Student: The target is a ubiquitin-like domain-containing protein from Agaricomycetes: MSQEPEDVKPKININIQTDDGTKITVLVRRDTKFSKVFQAAEKNSGKSQARTFKFTYEGKRIQKEETPAEVDMEDGDTIDAHLGQVGGGHPW

The starting nanobody, numbered sequentially, is: QVQLQESGGGLVQAGGSLRLSCAASGSNMSNGEAGWYRQAPGKQREFVAISPDEIIMYAGSVKGRFTISRDNAKNTVYLQMNSLEPEDTAVYYCNVDVGRRSYWGQGTQVTVSA

Predicted starting complex, target first:
Amino acid sequence: MSQEPEDVKPKININIQTDDGTKITVLVRRDTKFSKVFQAAEKNSGKSQARTFKFTYEGKRIQKEETPAEVDMEDGDTIDAHLGQVGGGHPW
Amino acid sequence: QVQLQESGGGLVQAGGSLRLSCAASGSNMSNGEAGWYRQAPGKQREFVAISPDEIIMYAGSVKGRFTISRDNAKNTVYLQMNSLEPEDTAVYYCNVDVGRRSYWGQGTQVTVSA
């Protein structure tokens, strides 16, 4: 298991759990940038308007340019998705 | 103009399997995002599975039972549905985003009886 056998790297299952209780399972390589994962999750969560989530792993904010490997994620781990800031400081 | 033709829906007993197909014509879907959504009576349309570049995403309720795949040579996306439950009863819609446009099929009914 510890060796890197071939060019095709295995995917891992990562769970994304949103504040409203919605769960999403993502199959992703450990070297895939989170930017792709976050974009897909935000687009396809069924939201009525565009929103940005804050994504955390084990209580620490993760950035879109990081990868599961860089934050030491393993198969079956969960990312928490929190509704981010509402678009700008609208006085209304 | 892209047209999507869904097929493979129908009536099946609980525990059974169905394979949905969505064939695209009019444009190549290889550079786009393809996915499946469903809407049960009285409920909002929900995400089921998508296959953007490098990743695959599933709604938690279908994890381990449904598999999305695509065949870019046939310009077709599939949804293999195993271990079907009555709660999977819905109209299933294929969605393909190509360029700046989003295309939807007409839907195919899947009914799972106890």

Tutor: All structures and binding outcomes here are computed, with no affinity measurements behind them.

Student: What happens with Glu54→Asp and Val98→Lys in the nanobody?

Tutor: Glu54, in CDR2, forms a salt bridge with target Lys36, while Val98, in CDR3, has no lasting contact. Predicted affinity rises, making this variant the current lead. Asp54 pairs with target Arg29 and makes a backbone hydrogen bond to Lys11; Lys98 stays clear. The shorter acid may fit better, though neither replacement is isolated.

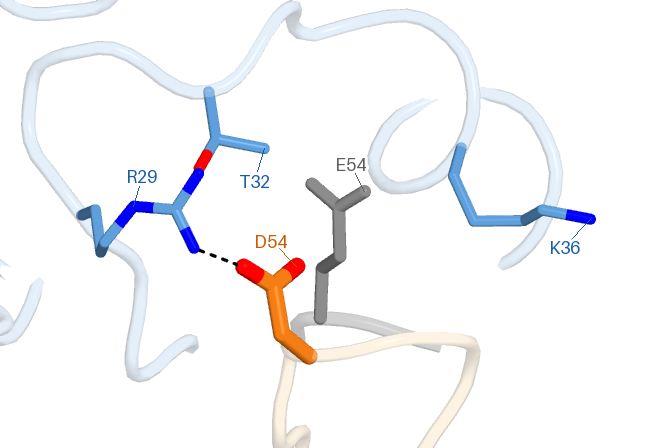
Glu54→Asp near Arg29, Thr32 and Lys36, with the old side chain gray, the new orange and target residues blue. Here and below, any dashes link polar atoms that lie close in one sampled model; the description keeps to bonds found in a majority of the models.

Student: And Glu33→Val with Met57→Ser?

Tutor: In the current lead, Glu33 of CDR1 pairs with target Lys36, and Met57 of CDR2 rests on Ile24, Val26 and Ala40. The pair is predicted to weaken binding greatly, and no reliable pose emerges. Losing either the charge or the hydrophobic bulk could be responsible.

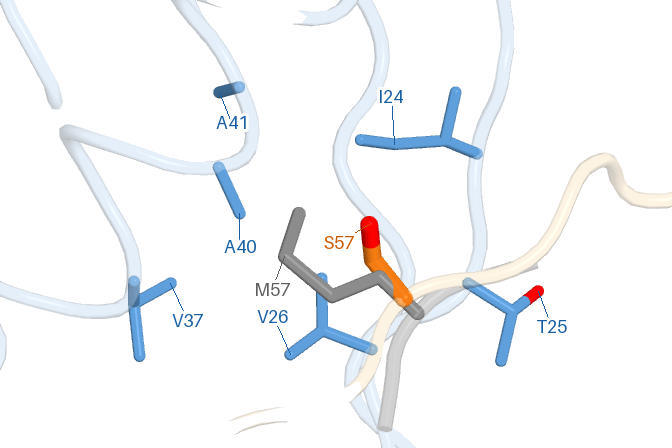
Met57→Ser near target Ile24, Val26, Val37 and Ala40.

Student: What about Ile55→Leu and Asp97→Leu?

Tutor: Ile55 lies against target Val28, Thr32 and Val37, and Asp97 forms a salt bridge with target Lys43. Predicted affinity falls sharply, leaving the pose uncertain. Leucine cannot supply that salt bridge, and its different branching may also matter at 55.

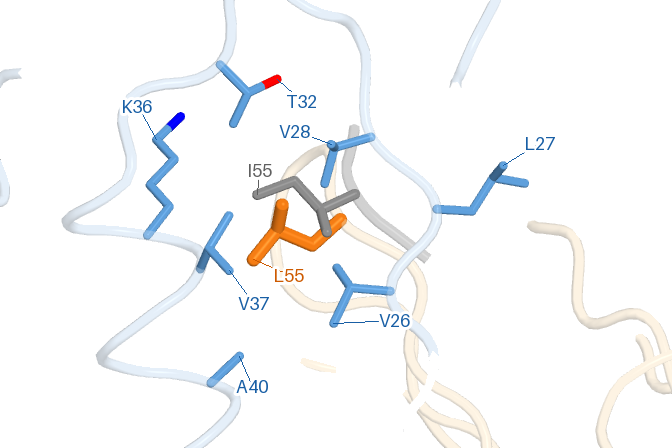
Ile55→Leu near target Val28, Thr32 and Val37.

Student: How does Ile56→Leu fare?

Tutor: Ile56 touches target Leu27 and hydrogen-bonds to it, backbone to backbone. The replacement is predicted to be beneficial and joins the current lead. Both contacts persist, so they don't explain the gain.

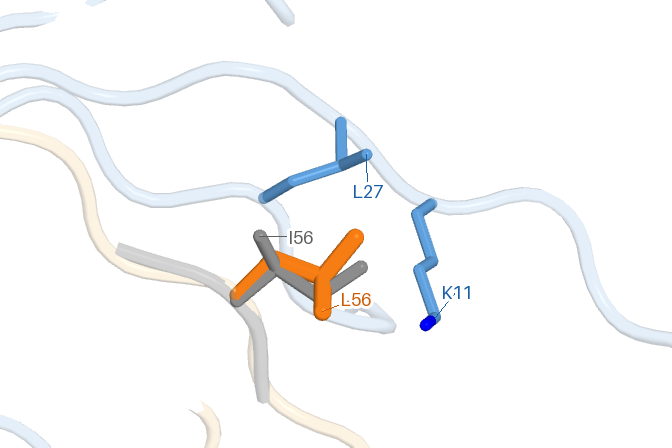
Ile56→Leu beside target Lys11 and Leu27.

Student: And Tyr58→Lys?

Tutor: Tyr58 shares a backbone hydrogen bond with Thr25, on a target strand. This is predicted to be strongly deleterious, and the complex cannot be placed reliably. Lysine could make the same bond, so the likely problem is losing the ring or adding positive charge near a lysine-bearing strand.

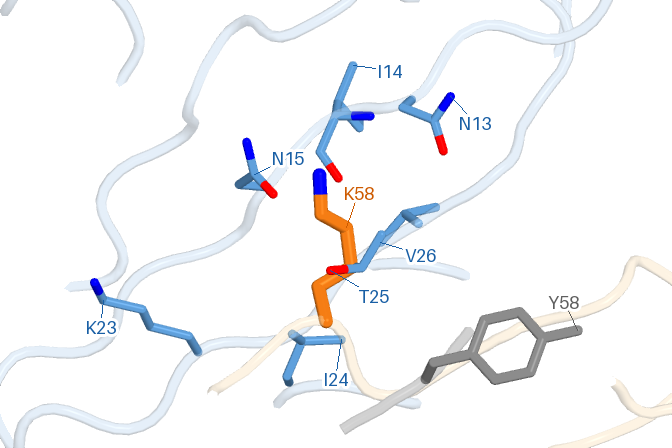
Tyr58→Lys, laid onto the earlier pose, near target Asn15, Lys23 and Thr25.

Student: What do Pro52→Ile and Arg100→Gly do?

Tutor: Pro52 only grazes Lys36 and Ala40 on the target helix; Arg100 has no regular partner. Together the replacements are predicted to strengthen binding, and both enter the current lead. Ile52 presses against Lys36, and nanobody Asp53 gains a salt bridge to it, though Ile55 loses target Val28. Gly100 touches nothing consistently. A better-seated CDR2 is plausible, but the credit cannot be divided.

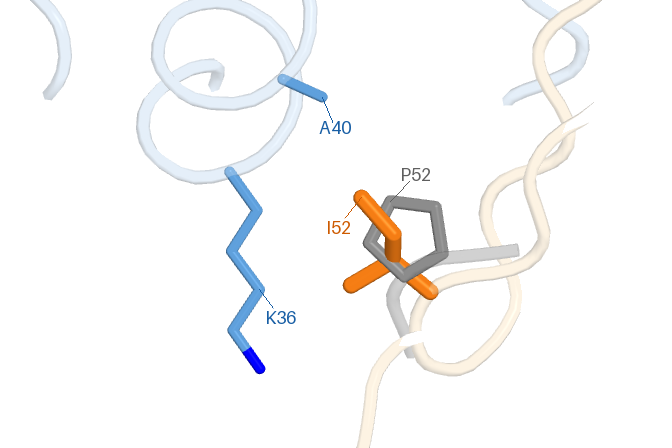
Pro52→Ile beside target Lys36 and Ala40.

Student: What about Ala59→Tyr?

Tutor: Ala59 just brushes target Lys23. The replacement is predicted to be neutral, so alanine stays. Tyrosine reaches target Thr22, apparently a contact of little value.

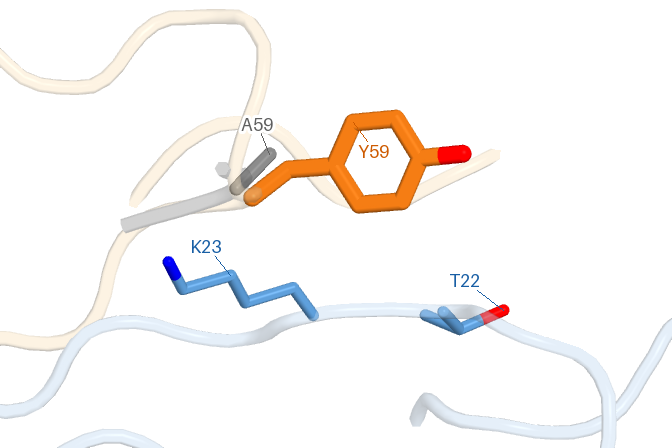
Ala59→Tyr beside target Thr22 and Lys23.

Student: And Tyr58→Phe?

Tutor: Tyr58 still has its backbone bond to target Thr25. Predicted affinity holds about steady, and the current lead keeps tyrosine. Phenylalanine preserves the bond, and the hydroxyl seems dispensable.

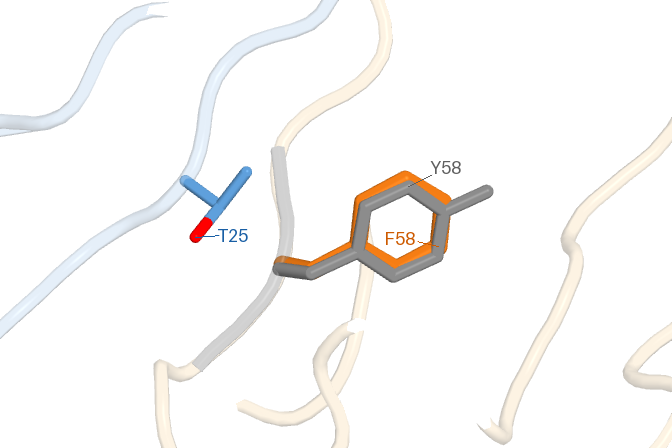
Tyr58→Phe beside target Thr25.

Student: How about Glu33→Ala with Tyr58→Arg?

Tutor: Glu33 now pairs with target Lys43, while Tyr58 bonds to Thr25. Predicted affinity falls steeply. Arg58 keeps the backbone bond, but Ala33 hardly reaches Lys43, and nanobody Tyr37 stops leaning on target Asn44. The lost salt bridge and the exchange of a ring for a cation could both contribute.

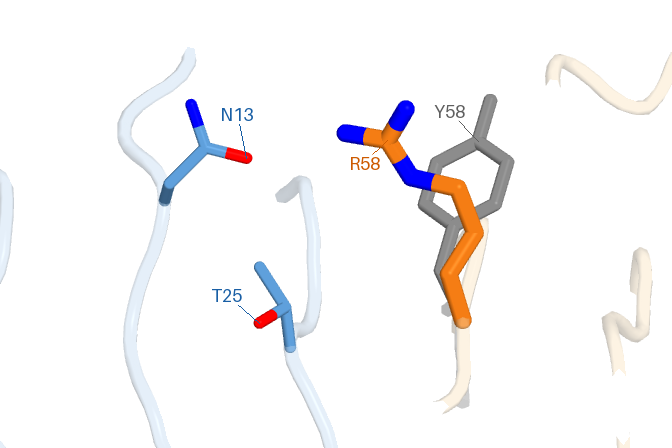
Tyr58→Arg near target Asn13 and Thr25.

Student: And Asp54→Tyr with Met57→Trp?

Tutor: Asp54 engages target Lys11 and Arg29; Met57 nestles among Ile24, Val26, Val37, Ala40 and Ala41. The variant is predicted to weaken binding severely and has no dependable pose. Tyrosine removes a charge pair, and tryptophan may be too bulky between the target's strand and helix.

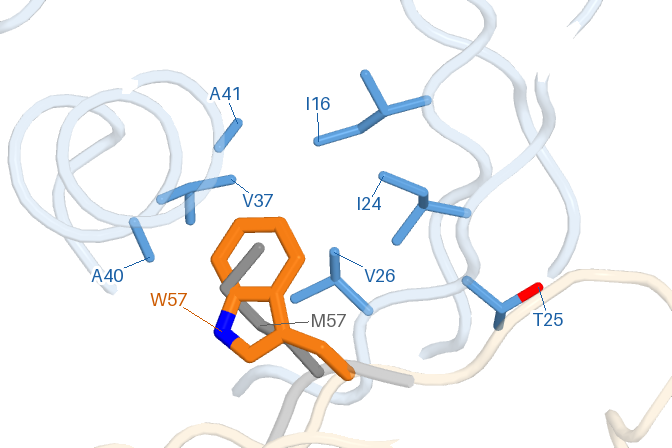
Met57→Trp among target Ile24, Val26, Val37, Ala40 and Ala41.

Student: What of Ile52→Asp and Asp97→Leu?

Tutor: Ile52 rests on target Lys36, and Asp97 pairs with Lys43. The combination is predicted to be highly deleterious. Asp52 gains a salt bridge to Lys36, but Leu97 scarcely meets Lys43. Both variants carrying Leu97 fare badly, which suggests, without proving, that Asp97 matters.

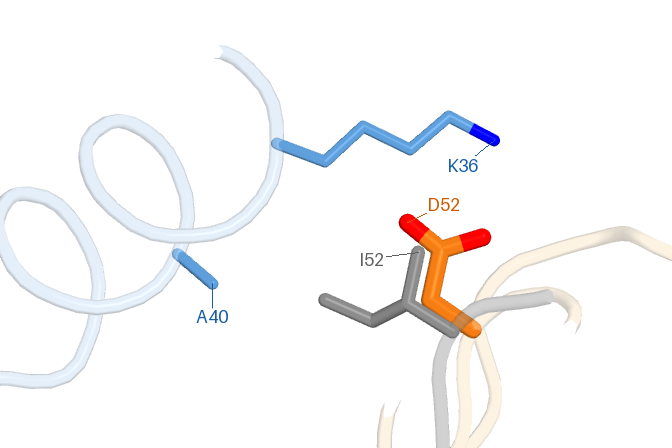
Ile52→Asp beside target Lys36 and Ala40.

Student: What does Asp54→Gly do?

Tutor: Asp54 has its salt bridge to target Arg29 and backbone bond to Lys11. Predicted affinity falls. Glycine keeps only the backbone bond, so the charge pair probably helps, though added flexibility could also hurt.

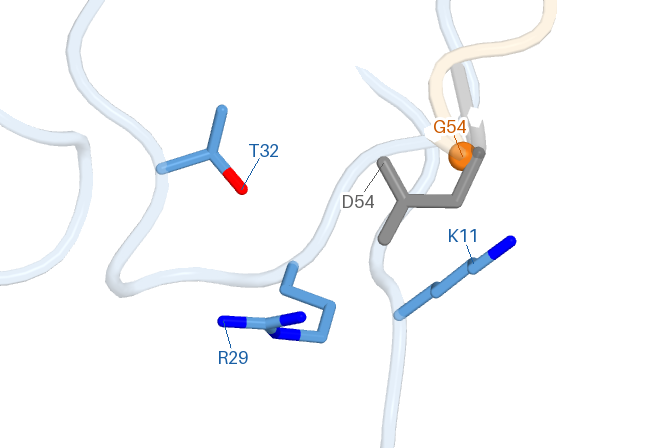
Asp54→Gly near target Lys11, Arg29 and Thr32.

Student: And Asp53→Glu with Ala59→Leu?

Tutor: Asp53 touches target Lys36 and forms a salt bridge with it; Ala59 skims Lys23. These are predicted to be neutral together, and neither is kept. Glu53 still touches Lys36 without the salt bridge, and Leu59 grazes Thr22 and Lys23. That bridge may be expendable.

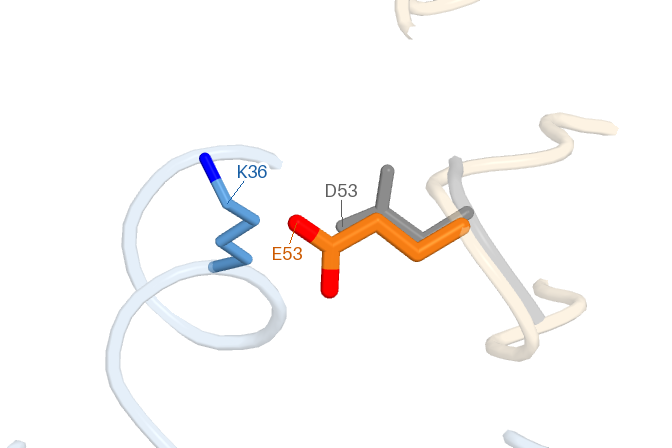
Asp53→Glu beside target Lys36.

Student: How about Ile52→Val and Asp54→Glu?

Tutor: Ile52 leans on target Lys36, while Asp54 holds Lys11 and Arg29. This variant is predicted to weaken binding. Glu54 retains both contacts, but the smaller Val52 hardly reaches Lys36. Looser packing or a poorer fit of the longer acid could explain it.

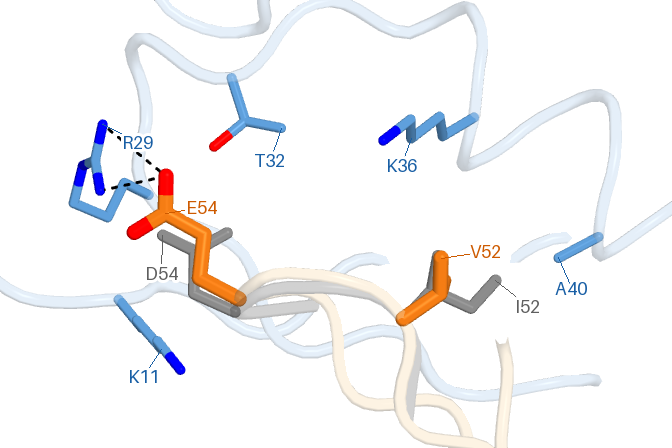
Ile52→Val and Asp54→Glu near target Lys11, Arg29 and Lys36.

Student: And Ile50→Lys with Tyr58→Val?

Tutor: Ile50 lightly touches target Asn44, and Tyr58 bonds to Thr25. There is a large fall in predicted affinity. Val58 keeps the bond and lies against Thr25, and Lys50 only grazes Asn44. However, nanobody Tyr37 loses its hold on Asn44, and Ile52 leaves Lys36. The added charge or the missing ring may unsettle the interface.

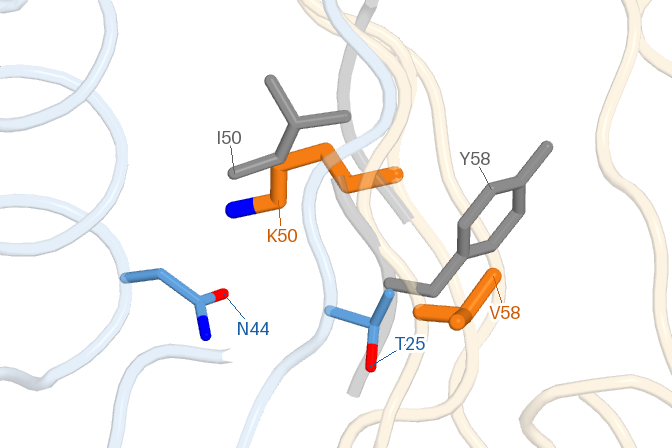
Ile50→Lys and Tyr58→Val near target Thr25 and Asn44.

Student: What about Met29→Ile and Asn31→Gly?

Tutor: Neither CDR1 residue makes lasting contact with the target. Predicted affinity is essentially unchanged, and the current lead stands. The new residues also stay clear, which probably explains the tolerance.

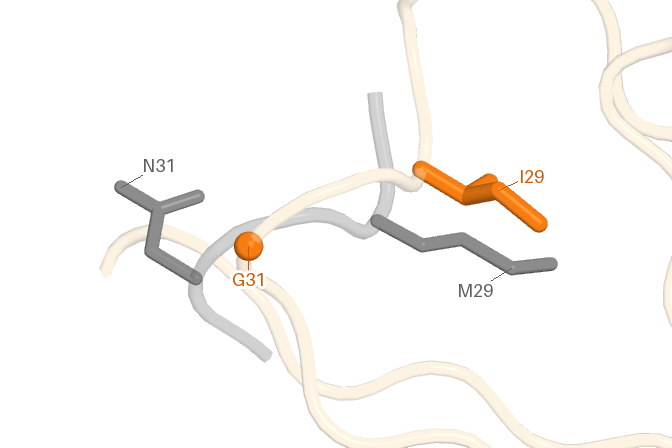
Met29→Ile and Asn31→Gly, with no target residue close enough to draw.

Student: And Ile55→His with Tyr58→Ile?

Tutor: Ile55 sits against target Thr32 and Val37, and Tyr58 bonds to Thr25. The pair is predicted to be very deleterious, with no trustworthy pose. Polar histidine may suit that largely nonpolar spot poorly, and position 58 again loses its ring.

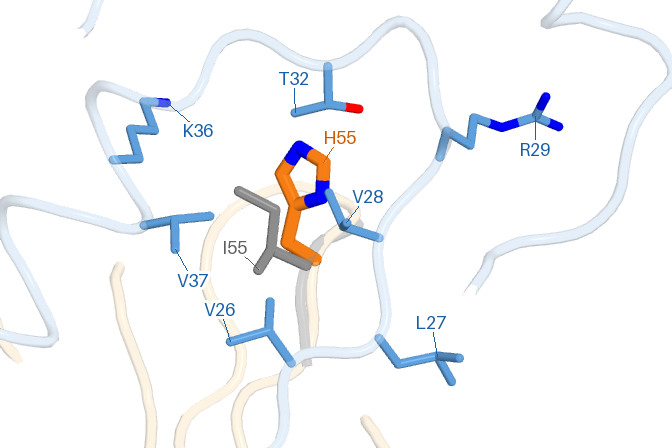
Ile55→His, laid onto the earlier pose, near target Val28, Thr32 and Val37.

Student: Which design comes out best?

Tutor: The current lead, carrying Pro52→Ile, Glu54→Asp, Ile56→Leu, Val98→Lys and Arg100→Gly. Its modelled interface is confident, and its predicted binding is far stronger than the start's.

Its sequence is: QVQLQESGGGLVQAGGSLRLSCAASGSNMSNGEAGWYRQAPGKQREFVAISIDDILMYAGSVKGRFTISRDNAKNTVYLQMNSLEPEDTAVYYCNVDKGGRSYWGQGTQVTVSA

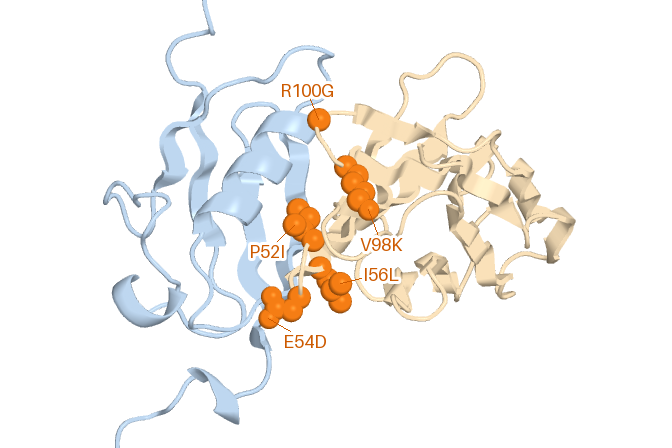
The final complex, with the target pale blue, the nanobody pale orange and changed side chains as orange spheres.

Student: So what does this target want from a binder?

Tutor: The predictions favor a strand running alongside the target's, with nanobody Leu56, Tyr58 and Gly60 making backbone bonds to Leu27, Thr25 and Lys23. Leucine beats isoleucine at 56, and 58 does best with an aromatic ring.

They also favor moderately sized hydrophobic side chains: Met57 between the target's strand and helix, Ile55 against Thr32 and Val37, and Ile52 against Lys36. Framework Tyr37 and Phe47 cover target Asn44, with Phe47 also reaching Ile24. Acids meet the target's positive charges: Asp54 at Arg29, and Glu33 and Asp97 at Lys43. Nanobody positions 29, 31, 53 and 59 appear more forgiving.

The predictions argue against removing those three acids, putting a cation at 58, shrinking or greatly enlarging Met57, or replacing Ile55, although most of these warnings rest on paired replacements.